User: What chemical problem does this site pose for a nanobody?

Advisor: The target is a type II toxin-antitoxin system RelE/ParE family toxin from Chromatiaceae. The site spans helices and a strand, mixing hydrophobic side chains with lysines and glutamates. A binder must cover greasy surface without burying unpaired charges, while meeting the strand's backbone hydrogen-bonding groups. Every structure here, like every gain, loss or tie, is a computational estimate rather than a measurement.

User: These are the sequences, each numbered sequentially, with no antibody numbering scheme.

Target: MRDLKKIRDRAVLAAVKLVLEQLETADTLEAIPELRKLAGASGFYRIKVGDYRIGLSISDGVLECVRCLHRRDIYKRFP

Starting nanobody: QVQLVESGGGLVQAGDSLRLSCAASGRGLISYAIGWFRQALGKEREFVAVIRWSGGSTYYTDSVKGRFTISRDNAKNTVYLQMNSLKPEDTAVYYCARTLMMFSGLTPDPADYWYWGQGTQVTVSS

Folding the sequences together gives this model.
Amino acid sequence: MRDLKKIRDRAVLAAVKLVLEQLETADTLEAIPELRKLAGASGFYRIKVGDYRIGLSISDGVLECVRCLHRRDIYKRFP
Amino acid sequence: QVQLVESGGGLVQAGDSLRLSCAASGRGLISYAIGWFRQALGKEREFVAVIRWSGGSTYYTDSVKGRFTISRDNAKNTVYLQMNSLKPEDTAVYYCARTLMMFSGLTPDPADYWYWGQGTQVTVSS
């Protein structure tokens, strides 16, 4: 949760929370809007939320949120 | 929506055992952690134990290691806290809590838990 504590824009935090809640209800990866595979990193994905990105990993069919960073930082620091 | 329902609390004597249950709604596509916290009268809520849903790794506060065991039943979407060798200082309201999604590591920080149950009272008399 450290990454989320650094986000001061309340609208961004609310949007991130909604996306995480949508992940709760998704039945398949195809049902997750805005999910994109991270280039050059098998098993890693990101979701855009405004200027922020949620970085995810998947193994054995299970998603894990790893980072939530500004777009200028995510591709340097994730995976 | 995620709902957590605790059960299994009660009044027991020192040395007894209790098993708490936390029935969680939700699905298995995402990784999260479910933990137990407790709050004694007049004290801050404190971490007890946590289990990662995927892979089943666990972490315990020092005062319960060797006495308490956290476990899960994926088919029932339920987490258990087996409490053995109970002591009067274990008296508290016990809360089940769940992260929204699992970020790296098992976490004892209550701020990382977004969903909380209503609590179940455990009272241990001497």
């Amino acid at each position: 949760m450290r990454d989320l504590k650094k986000i001061r824009d309340r609208a961004v935090l609310a949007a991130v929370k909604l996306v995480l809640e949508q992940l709760e209800t998704a039945d398949t990866l195809e049902a997750i809007p805005e999910l994109r595979k991270l280039a050059g990193a098998s098993g890693f994905y990101r979701i855009k939320v405004g200027d922020y990105r949620i970085g995810l990993s998947i193994s054995d069919g299970v998603l894990e949120c790893v980072r939530c960073l500004h777009r200028r930082d995510i591709y340097k620091r994730f995976p | 929506q995620v709902q957590l329902v605790e059960s299994g609390g009660g009044l027991v004597q020192a040395g007894d055992s209790l098993r708490l249950s936390c029935a969680a709604s939700g699905r298995g596509l995402i990784s999260y952690a479910i933990g137990w916290f407790r709050q004694a009268l007049g004290k801050e809520r404190e971490f007890v134990a946590v289990i990662r849903w995927s892979g089943g790794s666990t972490y315990y506060t020092d005062s319960v290691k060797g006495r308490f065991t956290i476990s899960r039943d994926n088919a029932k979407n339920t987490v258990y806290l087996q409490m053995n060798s109970l002591k009067p200082e274990d008296t508290a309201v016990y809360y089940c809590a769940r992260t929204l999604m699992m970020f790296s590591g098992l976490t004892p920080d209550p701020a990382d838990y977004w969903y909380w149950g209503q609590g179940t009272q455990v009272t241990v008399s001497s």

Each step is compared with the baseline, the best design so far. What does R52G in the nanobody's CDR2 do?

Advisor: The modelled interaction is about unchanged. R52 forms a salt bridge with target E64, which glycine cannot make. The variant has no reliable pose, so this says little about that bridge's worth. The baseline stays.

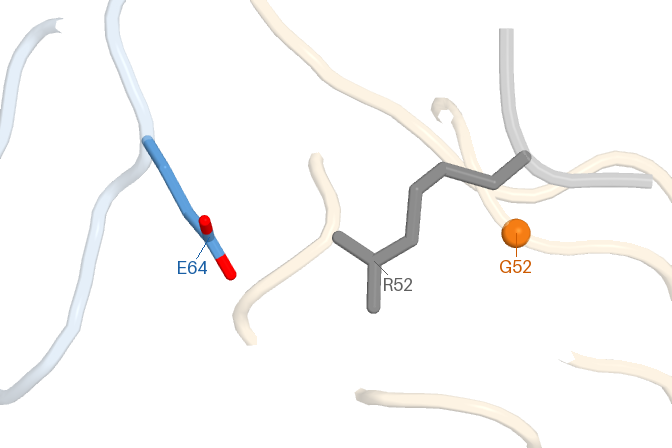
R52G near target E64, with the old side chain gray, the new residue orange and the target blue. Only one of the repeated predictions is pictured each time, with dashes for its possible hydrogen bonds; only those that persist from model to model count as bonds in the text.

User: What about S54R in CDR2 with F103R in CDR3?

Advisor: Predicted stability hardly moves. R54 rests against target V62, which serine only grazed. R103 gives up phenylalanine's packing on target M1 and L4 but forms a salt bridge with E64 and a backbone hydrogen bond with C65. Polar gains may offset lost hydrophobic contact. Neither replacement is kept.

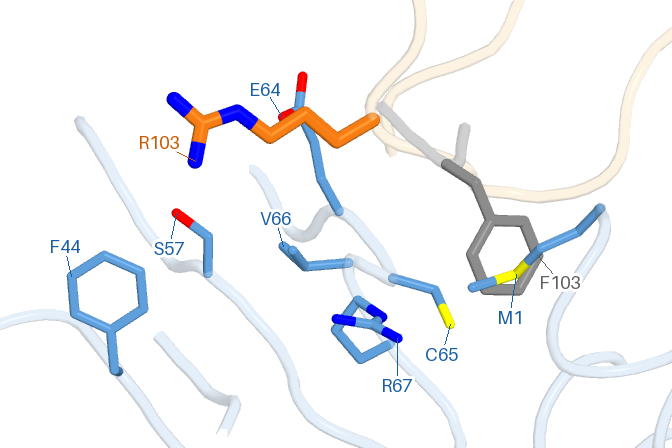
F103R among target M1, E64, C65 and V66.

User: And S31N in CDR1, with M101P and F103L in CDR3?

Advisor: Together they are predicted to stabilize the complex. N31 keeps serine's backbone bond to target L63, reaches V62 and hydrogen-bonds to E64. Methionine 101 lay against target L23 and the strand, whereas proline sits on helix residues L20 and E24. L103 trades phenylalanine's packing for a backbone bond with target C65. Proline may stiffen the loop usefully, but the credit cannot be divided. All three enter the baseline.

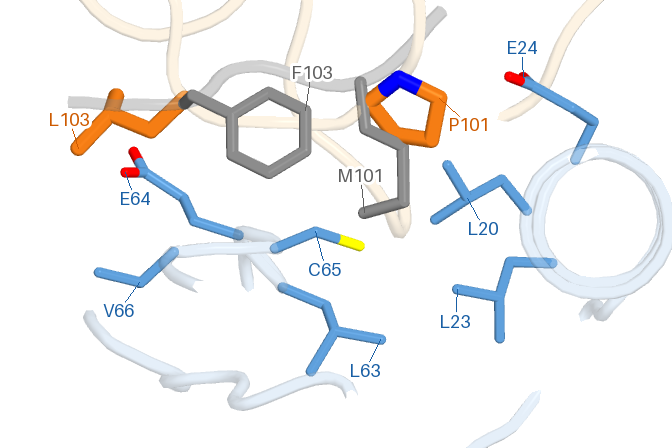
M101P and F103L near target L20, E24 and C65.

User: How does R52G fare on this baseline?

Advisor: The modelled interaction gets weaker. The salt bridge to target E64 is again removed, and the variant's placement is uncertain. The bridge may matter more in this background, though the contacts do not show why. R52 stays.

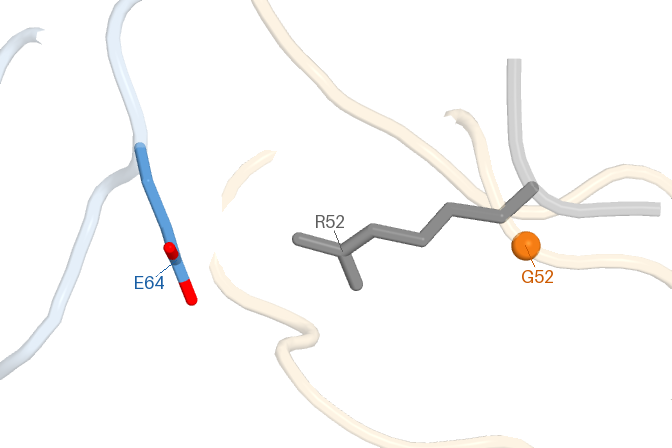
R52G beside target E64.

User: What follows from I30G in CDR1 with W114Q in CDR3?

Advisor: The pair is predicted to stabilize the complex greatly. I30 packed against target L23, E24 and L63, while glycine just brushes L63. Q114 only skims target K17 and E21, where tryptophan lay on K17. Binder L100 picks up both of those residues, although L103 loses its backbone bond to target C65. Less bulk may let the loops settle differently, but the contacts do not readily explain so large a gain. Both replacements carry forward.

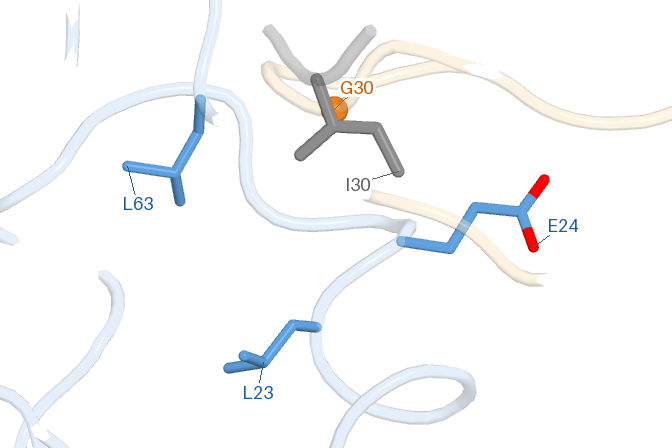
I30G beside target L23, E24 and L63.

User: And L29G, next door in CDR1?

Advisor: The modelled interaction gets stronger. Leucine packed on target D27, T28 and L29, with backbone bonds to A26 and L63. Glycine makes no lasting contact, but binder L100 gains target L20, and binder M102 gains target E24. Releasing this part of CDR1 plausibly helps CDR3 sit against the helix. G29 joins the baseline.

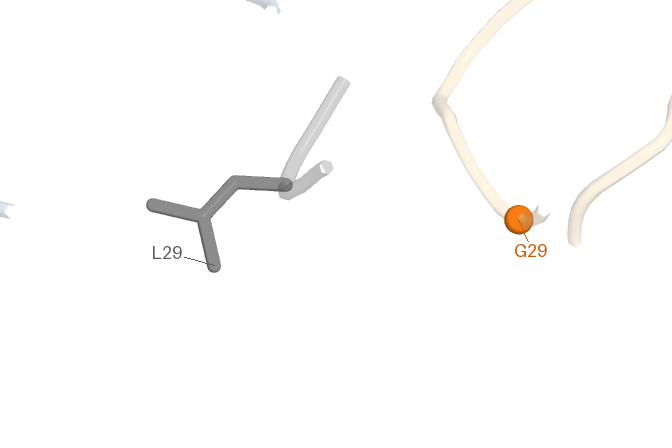
L29G, with the old binder laid onto the new pose.

User: What do P101L and S104K do in CDR3?

Advisor: They are predicted to destabilize the complex severely. P101 fitted against target L20, E21 and E24, and S104 hydrogen-bonded to E64 through both backbone and side chain. Lysine might seem a natural partner for that glutamate, but no dependable pose emerges. Either replacement could be responsible, and both are dropped.

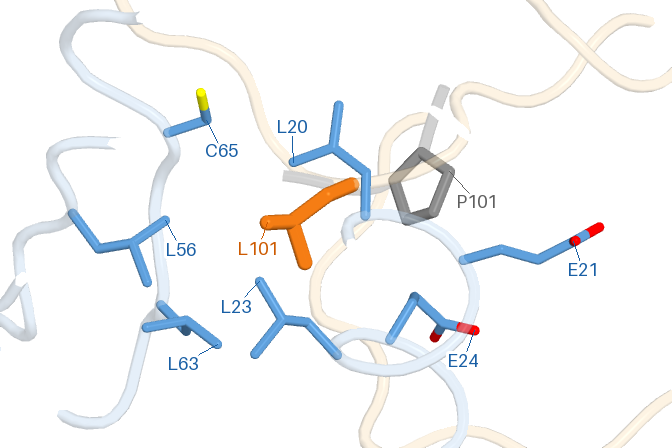
P101L near target L20, E21 and E24.

User: What if Q114W puts the tryptophan back?

Advisor: This is predicted to stabilize the complex. In the current baseline, Q114 touches and hydrogen-bonds to target K17. Tryptophan packs on both K17 and L13, and binder Y115 also gains K17. A broad ring probably suits the leucine and the lysine's hydrocarbon stem. W114 is kept, which suggests that I30G drove the earlier joint gain, although the background has since changed.

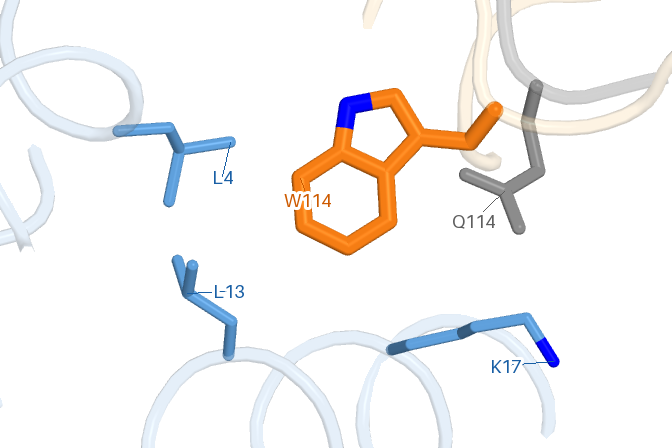
Q114W near target L4, L13 and K17.

User: Next, Y32R in CDR1 with D112G in CDR3?

Advisor: The modelled interaction gets much weaker. Y32 lay against target E24, while D112 formed a salt bridge with K5 and a hydrogen bond to the M1 backbone. Glycine can offer neither side-chain interaction, and arginine lacks tyrosine's ring. With no trustworthy pose, the cause stays unresolved. The baseline holds.

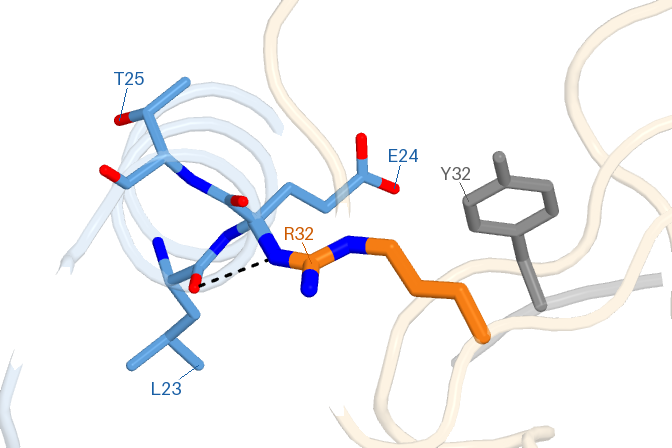
Y32R near target L23, E24 and T25.

User: What about G29E in CDR1?

Advisor: Predicted stability is essentially the same. Glycine had no steady partner, and glutamate only grazes target E24. It probably stays in solvent, so this position need not be tiny. G29 remains.

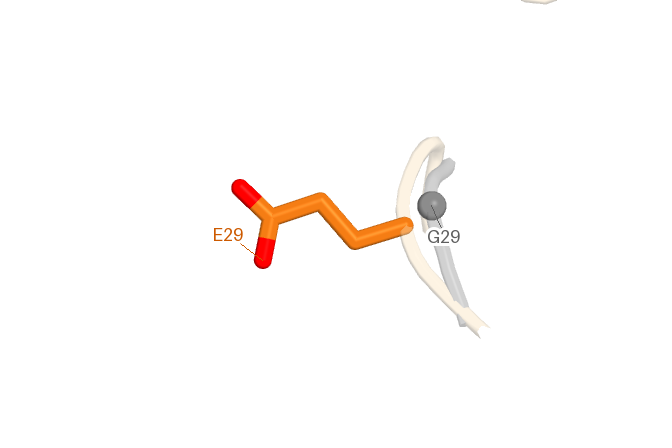
Close-up of G29E.

User: And R98Y, L100V and L103D, all in CDR3?

Advisor: A large destabilization is predicted. R98 formed a salt bridge with target E24, L100 covered K17 and L20, and L103 touched M1 and C65. Tyrosine removes the positive charge, valine shortens the reach, and aspartate brings charge to a nonpolar contact. Any could contribute, and the variant cannot be placed with confidence. None is retained.

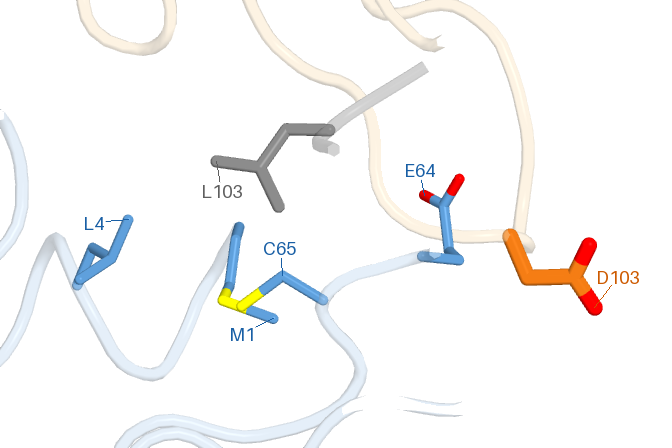
L103D near target M1, L4, E64 and C65, with the variant laid onto the earlier pose.

User: What does P101L do alone?

Advisor: The modelled interaction becomes far weaker. Proline's fit against target L20, E21 and E24 gives way to an uncertain pose. This replacement could therefore account for the earlier loss alongside S104K. Methionine served here in the starting arrangement, but the present one may rely on proline's compact ring and restricted backbone. P101 stays.

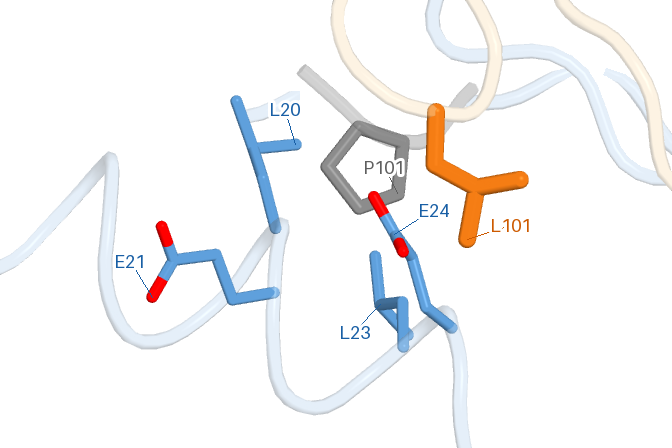
P101L beside target L20, E21, L23 and E24.

User: How about N31D and Y32F in CDR1, with R98Q in CDR3?

Advisor: The set is predicted to destabilize the complex sharply, leaving no clear pose. N31 hydrogen-bonded to target E64 and the L63 backbone; aspartate loses the donor amide and could repel E64. Beside target E24, phenylalanine removes Y32's hydroxyl and glutamine removes R98's salt bridge. The binder may become too negative here, but no replacement is isolated. All are discarded.

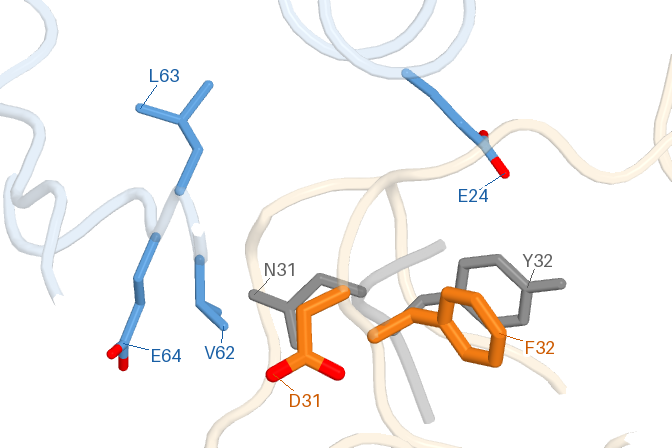
N31D and Y32F near target E24, V62, L63 and E64.

User: And N31A in CDR1, with M102K and W114F in CDR3?

Advisor: The modelled interaction weakens greatly, and the pose is unsettled. M102 spanned target L20, L23, E24 and L63 through C65, with a backbone bond to C65. Lysine there could bury a charge. Alanine also removes N31's side-chain hydrogen bonding, and phenylalanine offers target L13 and K17 a smaller ring. The blame cannot be assigned, and the baseline stands.

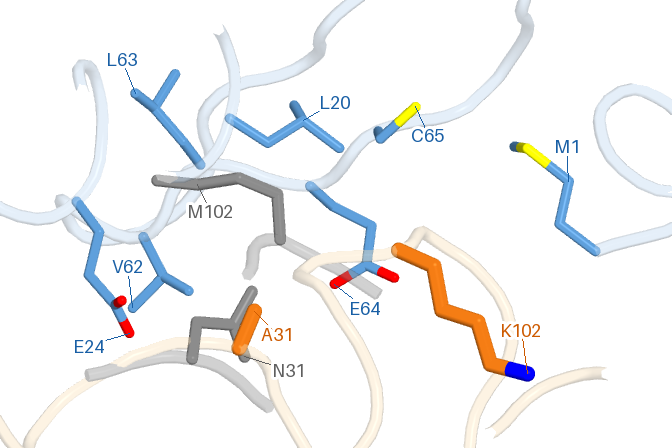
M102K and N31A near target L20, E24, L63, E64 and C65, with the variant laid onto the earlier pose.

User: What does L103I do in CDR3?

Advisor: No appreciable change is predicted. Isoleucine touches target M1 and C65 just as leucine does, so this spot seems to accept either branching pattern. L103 stays.

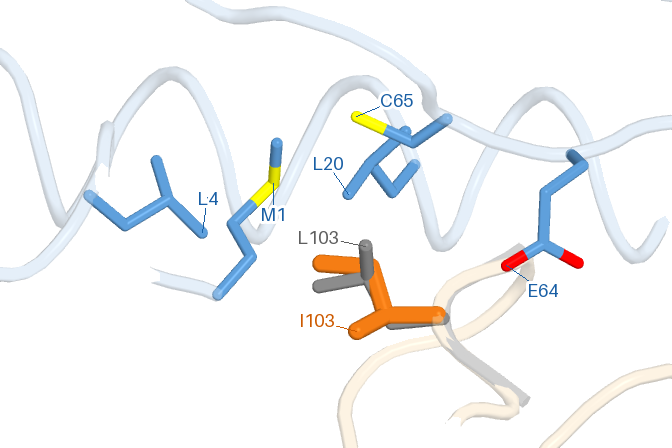
L103I near target M1, L4 and C65.

User: And W114I, also in CDR3?

Advisor: It is predicted to destabilize the complex substantially. Isoleucine keeps contact with target K17 but loses L13. It has neither tryptophan's reach nor glutamine's ability to hydrogen-bond, which may explain why hydrophobicity alone falls short. W114 remains.

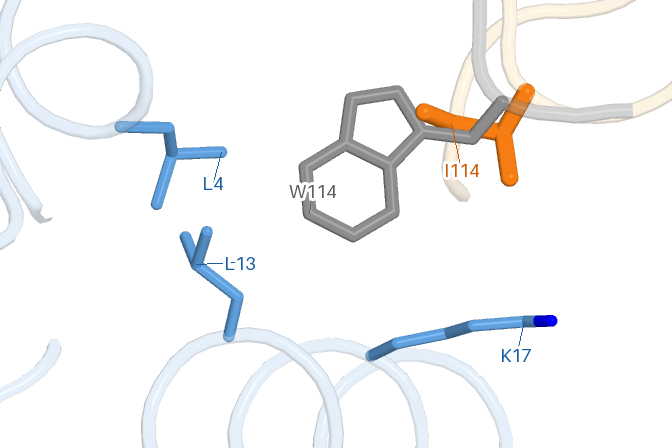
W114I near target L4, L13 and K17.

User: What about G29R in CDR1, with R98W and L100I in CDR3?

Advisor: The modelled interaction gets much weaker. The pose shifts, and R29, unlike glycine, hydrogen-bonds to target L23, E24 and A26. However, W98 loses the E24 salt bridge and scarcely reaches E21, while I100 swaps K17 for E21. Binder N31 loses target V62 and E64, and binder P101 leaves L20. The new bonds apparently fail to repay those losses, so the baseline is unchanged.

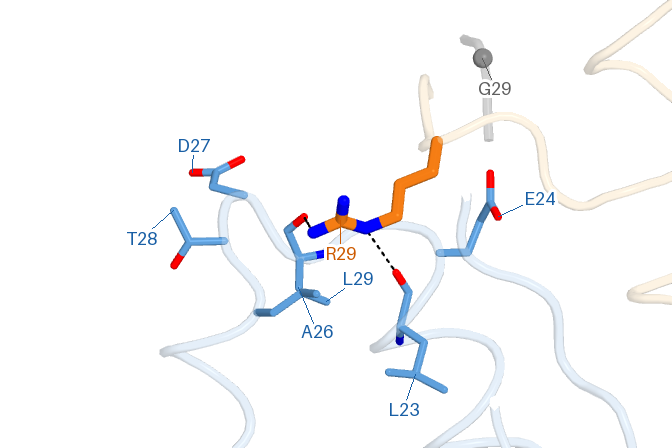
G29R near target L23, E24 and A26, with the old binder laid onto the new pose.

User: Which design is best overall?

Advisor: The one carrying L29G, I30G, S31N, M101P and F103L, with W114 restored. Its interface is confidently modelled, and its predicted interaction is far stronger than the starting nanobody's.

Final nanobody: QVQLVESGGGLVQAGDSLRLSCAASGRGGGNYAIGWFRQALGKEREFVAVIRWSGGSTYYTDSVKGRFTISRDNAKNTVYLQMNSLKPEDTAVYYCARTLPMLSGLTPDPADYWYWGQGTQVTVSS

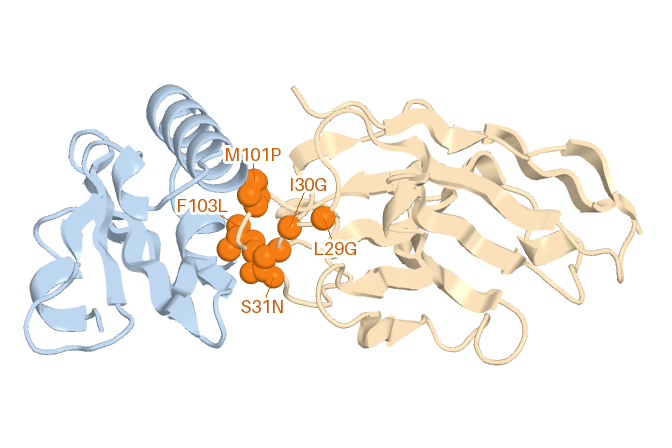
The final complex, with the target pale blue, the binder pale orange and side chains differing from the start as orange spheres.

User: So what does this target want from a binder?

Advisor: The predictions favor a largely hydrophobic CDR3 against the helix and strand. Binder L100 and P101 cover target L20, M102 bridges helix and strand, and leucine or isoleucine at 103 meets target M1 and C65. Tryptophan at 114 covers target L13 and K17. Single replacements support P101 and W114 most directly.

Around that core, they favor complementary polar groups: binder R98 for target E24, N31 and S104 for E64, D109 and D112 for K5, and Y115 for E21. These preferences rest on modelled contacts or combined replacements, so they are less certain. Binder R52 is also worth retaining, while positions 29 and 30 do well as glycine.

The predictions argue against leucine at binder 29 or 101 and isoleucine at 114. More tentatively, they discourage bulk at 30, burying charge in the CDR3 core, and stripping the target's charged residues of their partners.